# Antibody Fv mutants against a Bacillaceae sigma-70 region 4 protein

The target was an RNA polymerase sigma-70 region 4 domain-containing protein from Bacillaceae.

Target sequence: MVQGTMSAFEYFVKQLDYQVQTLEMILSMKEEGKSVEEISEFVGVSPTEVNKARPKHLEVAKEDLNRYQRRLKRGL

Starting Fv, with VH and VL each numbered sequentially: VH: EVQLVESGGGLVQPGGSLRLSCAASGFTISDYRMHWVRQSPGKGLEWVARINLSFGATRYADSVKGRFTISADTSKNTAYLQMNSLRAEDTAIYYCSRSPQRGPSQFDYWGQGTLVTVSS VL: DIQMTQSPILLSASVGDRVTITCRASQDISRFLAWYQQRTNGSPRLLIYSYYLLASGVPSRFSGSRSGTDFTLTISSLQPEDIADYYCQQLFSEKSTFGAGTKVEIK

All structures and binding effects described here were computed, and none was measured experimentally.

Mutant 1. VH G103L with VL E94R was predicted to be advantageous relative to the starting design and became the baseline. VH L103 kept the glycine's backbone hydrogen bond to target V43 and added nonpolar contact with target Y18, Q21 and M25. VL E94 had sat near the like charges of target E38 and E41, whereas arginine formed a salt bridge with E38, despite nearby target K34. Both added packing and relief of repulsion could have contributed.

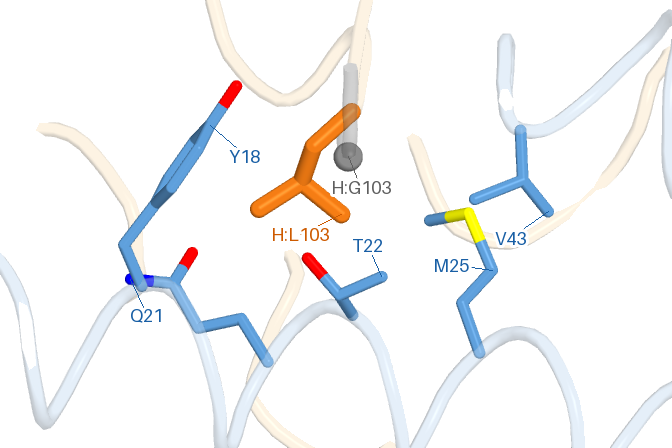
VH G103L beside target Y18, Q21, T22, M25 and V43, with the old side chain gray, the new one orange and target residues blue. Each close-up shows one of several predicted models, with close polar atoms joined by dashes; some don't hold up in repeat predictions, and the text doesn't count them.

Mutant 2. VH R102K with VL R31L was expected to reduce affinity and was dropped. VH R102 had lain against target Y18 and V45, with a backbone hydrogen bond to Y18 and a salt bridge to target E49. The shorter lysine kept the charge but only grazed target V43 and G44. VL L31 still touched target Q21 but lost the arginine's salt bridge to target D17. Either missing ion pair might explain the decline.

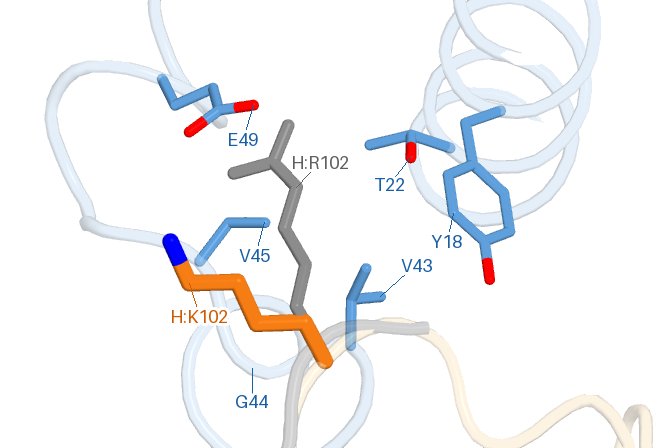
VH R102K with target Y18, T22, V43, G44, V45 and E49.

Mutant 3. VL S30K was predicted to be neutral, so the baseline stood. This CDR-L1 serine had only brushed target E24, and the lysine made similarly faint contact with target S28. The added charge found no acidic partner in this model.

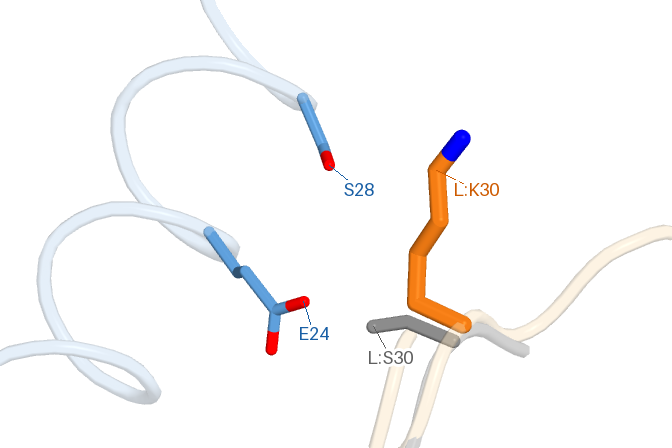
VL S30K near target E24 and S28.

Mutant 4. VL S30D with VL Y52W was predicted to be severely damaging and was discarded. VL Y52 had hydrogen-bonded to target D17 and Q69, while tryptophan, which lacks the hydroxyl, held no stable contact. Neither did VL D30, which put a negative charge where serine had approached target E24. The lost bonds were a plausible cause, though the aspartate may have shared the blame.

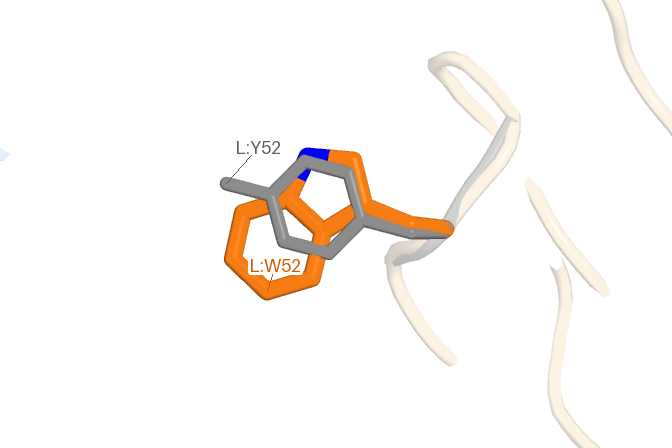
VL Y52W, with the earlier binder overlaid on the new pose and no target residue close enough to draw.

Mutant 5. VL L91R was inferior by the score and was not kept. Both leucine and arginine made only glancing contact with target M25 and F42, so the contacts did not explain the result. An unpaired charge beside these nonpolar residues may have been costly.

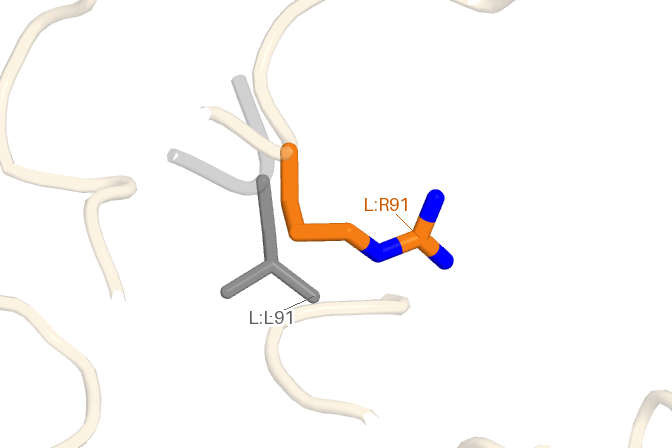
VL L91R, with no target residue close enough to draw.

Mutant 6. VL F92L was computed to be favorable and became the baseline. Leucine rested against target S28 as phenylalanine had, and VH P104 gained contact with target M25. The smaller CDR-L3 side chain may have let the neighboring loop settle, but the contacts gave little evidence of a cause.

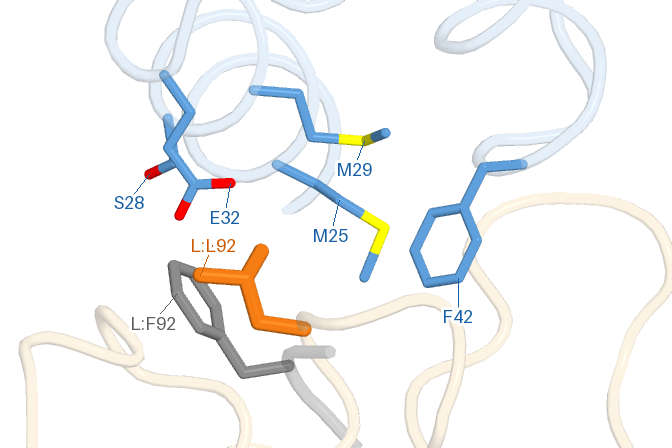
VL F92L among target M25, S28, M29, E32 and F42.

Mutant 7. VL S50T was predicted to be deleterious and was set aside. This CDR-L2 serine had hydrogen-bonded to target Q21, whereas threonine merely lay against it, and VL R31 stopped packing against target E24. The extra methyl group may have turned the hydroxyl away from its partner.

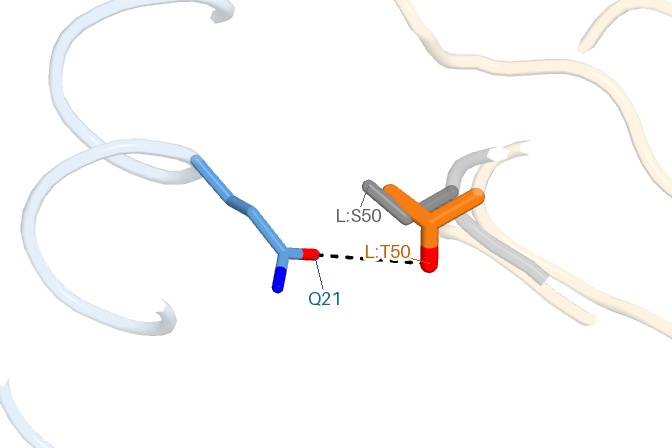
VL S50T beside target Q21.

Mutant 8. VH F55Y with VL L92V was expected to reduce affinity sharply and was rejected. VH Y55 kept the ring's contacts with target S40, E41 and G44 and added a hydrogen bond to the target V45 backbone. The shorter VL V92, however, only skimmed target S28, which leucine had packed against, and target F42. VH R59 also lost its salt bridge to target E41, and VH P104 its contact with target M25. Looser packing may have outweighed the new bond, but neither mutation was tested alone.

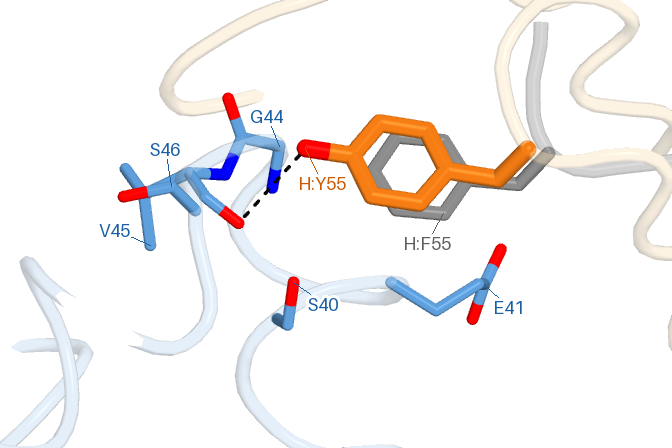
VH F55Y with target S40, E41, G44, V45 and S46.

Mutant 9. VL S50N with VL L53R was computed to be unfavorable, and the baseline was retained. VL N50 preserved the hydrogen bond to target Q21, and VL R53 formed a salt bridge with target D17, which leucine had scarcely reached. Meanwhile VL Y52 lost its hydrogen bond to D17, and VL R31 its packing against target E24. The new arginine may have displaced an existing partner of D17 instead of supplementing it.

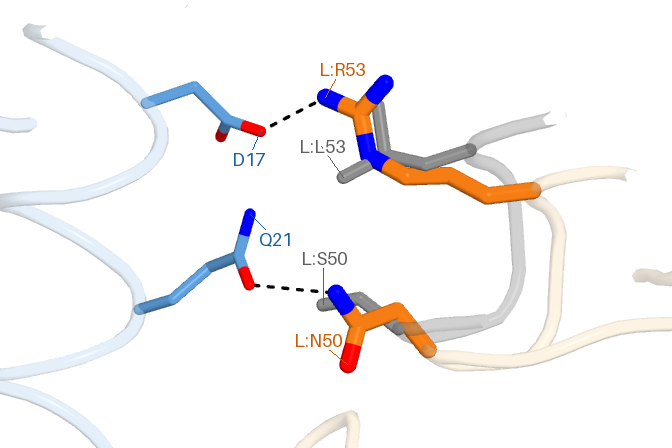
VL L53R and VL S50N near target D17 and Q21.

Mutant 10. VH R33Y with VL S30N was far inferior by the score and was abandoned. The Fv could not be placed reliably on the target, so no new contacts could be read. VH R33 had hydrogen-bonded to the backbone of target E41 and F42 and lain against F42, while VL S30 had been peripheral. Arginine suits the exposed carbonyls at a helix end, making its removal the likelier cause.

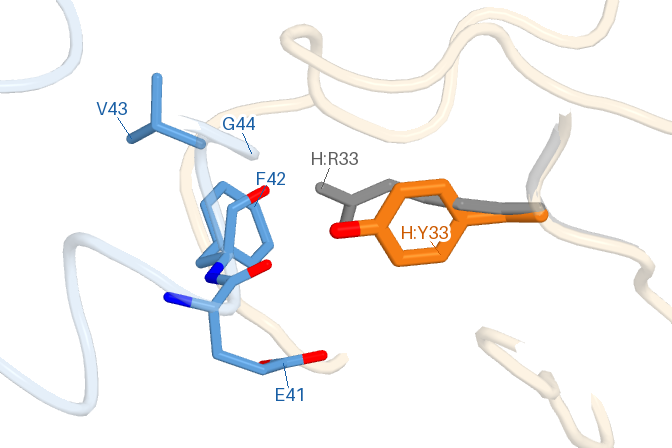
VH R33Y overlaid on the earlier design's pose, with target E41, F42, V43 and G44.

Mutant 11. VH R33L with VH A57N was predicted to be highly deleterious and was not carried forward. The binding mode was again uncertain. Leucine has no side-chain donor to replace the bonds from VH R33, and asparagine added bulk where VH A57 had sat against target E41. Together with mutant 10, this implicated the arginine without isolating it.

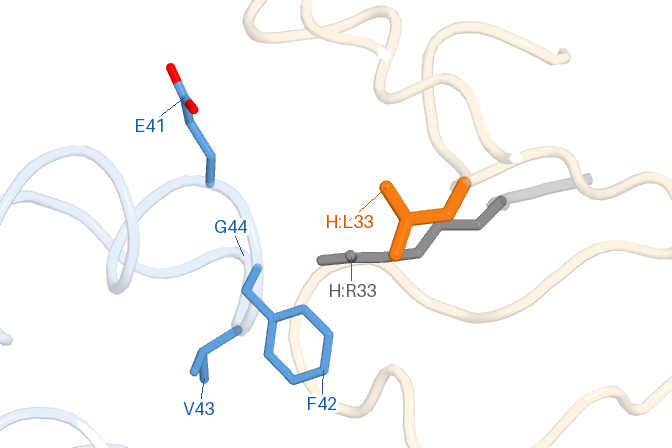
VH R33L with target E41, F42, V43 and G44.

Mutant 12. VH P104Q with VL F32Y was computed to be strongly unfavorable and was dropped. VH P104 had nestled against target M25 and V43, but glutamine only brushed target F42, and neighboring VH L103 lost M25 too. VL F32 had covered target Q21, E24 and M25; tyrosine kept M25 and hydrogen-bonded to E24 and the Q21 backbone. Those bonds apparently did not make up for the lost packing, and removing proline may also have loosened CDR-H3.

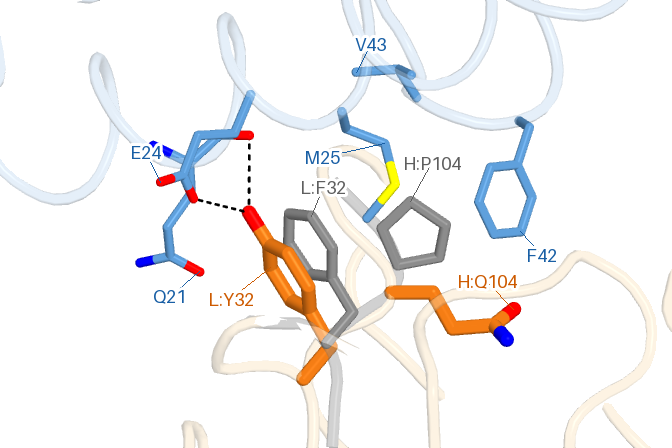
VL F32Y and VH P104Q with target Q21, E24, M25, F42 and V43.

Mutant 13. VL S30K with VL Y51D was expected to enhance affinity and became the baseline. Where serine had made marginal contacts, VL K30 lay against target S28 and formed a salt bridge with target E31. VL R31 lost its salt bridge to target E24, and VH P104 its contact with target M25. Neither residue at VL 51 engaged the target steadily. Because S30K alone had been neutral on an earlier baseline, the gain may have depended on Y51D or the intervening VL F92L.

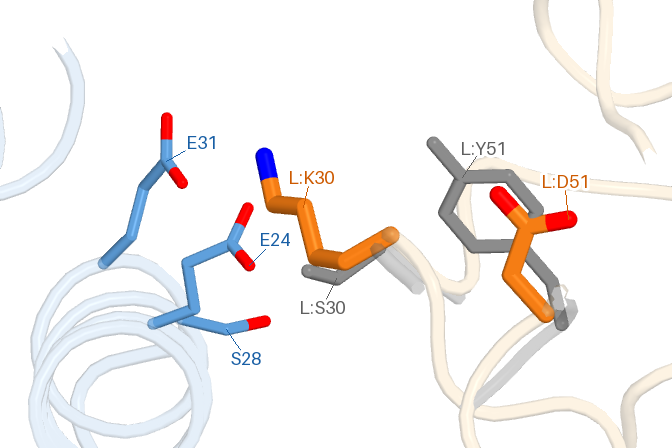
VL S30K and VL Y51D, with target E24, S28 and E31.

Mutant 14. VH R102V with VH L103G was predicted to be very damaging and was discarded. Backbone hydrogen bonds linked these positions to target Y18 and V43, but the side-chain contacts vanished. Valine lost the salt bridge to target E49 and packing against Y18 and target V45, and glycine lost the leucine's packing against target Y18, Q21 and M25. This suggested that CDR-H3 needed its side chains as well as its backbone.

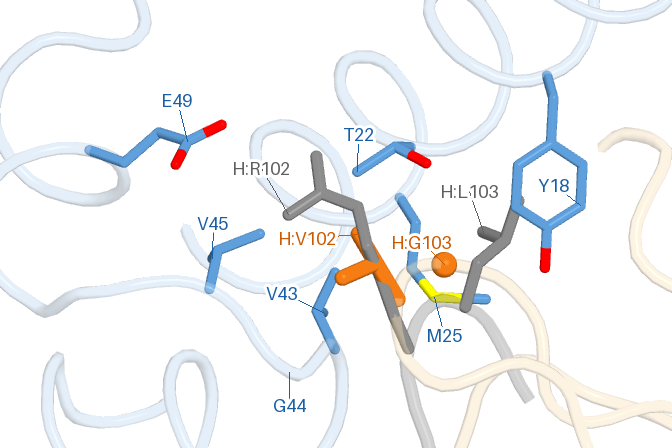
VH L103G and VH R102V with target Y18, T22, M25, V43, G44, V45 and E49.

Mutant 15. VH A57S with VH S99G was predicted to be tolerated, with no clear gain, and was not adopted. VH S57 kept the alanine's contact with target E41 and added a hydrogen bond to it, but VH N52 lost its bonds to that residue's side chain and backbone. VH 99 had no lasting target contact before or after.

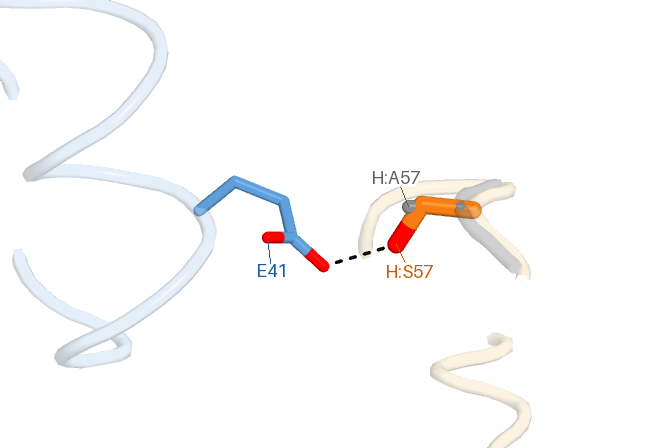
VH A57S beside target E41.

Mutant 16. VH A57S alone was predicted to be neutral and left the baseline unchanged. Serine again bonded to target E41 while VH N52 let go, so the exchange did not require VH S99G. One polar partner seemed simply to have replaced another.

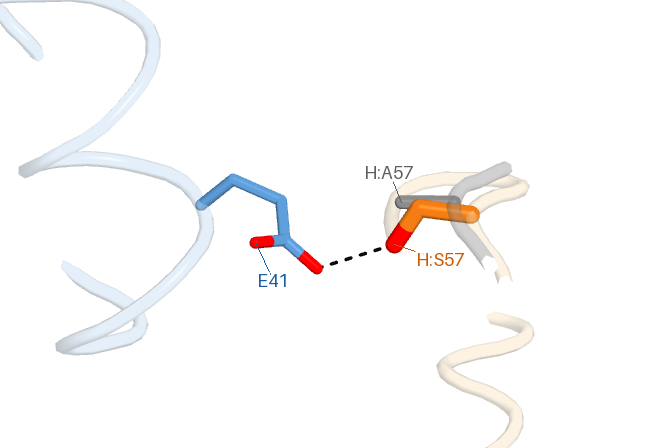
VH A57S with target E41.

The best design was mutant 13, carrying VH G103L and VL S30K, Y51D, F92L and E94R. It was far superior to the start by the score, and its interface was modelled with confidence.

Final sequence: VH: EVQLVESGGGLVQPGGSLRLSCAASGFTISDYRMHWVRQSPGKGLEWVARINLSFGATRYADSVKGRFTISADTSKNTAYLQMNSLRAEDTAIYYCSRSPQRLPSQFDYWGQGTLVTVSS VL: DIQMTQSPILLSASVGDRVTITCRASQDIKRFLAWYQQRTNGSPRLLIYSDYLLASGVPSRFSGSRSGTDFTLTISSLQPEDIADYYCQQLLSRKSTFGAGTKVEIK

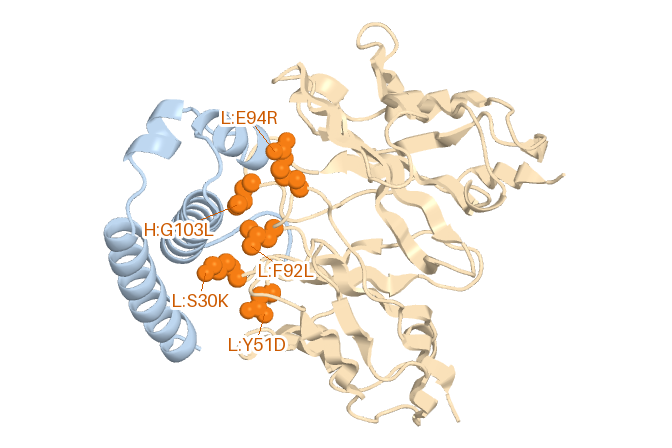
The final complex, with the target pale blue, the binder pale orange and side chains that differ from the start as orange spheres.

The predictions favored a nonpolar center ringed by positive charges, although many positions were changed only in pairs. At the center, VH L103, VH P104 and VL F32 covered target Y18, Q21, M25 and V43, with VH F55 against target S40, E41 and G44 and a leucine at VL 92 against target S28. Around them, arginines at VH 102, VL 31 and VL 94 paired with target E49, D17 and E38, and lysine at VL 30 with target E31. The preferred hydrogen-bond donors were VH R33 for the target E41 and F42 backbone, VL S50 for target Q21, and VL Y52 for target D17 and Q69.

The predictions argued against replacing VH R33 or R102, stripping the CDR-H3 packing, putting arginine at VL 91 or enlarging VL S50. New hydrogen bonds and salt bridges generally brought no predicted gain when they displaced existing ones or came with lost packing.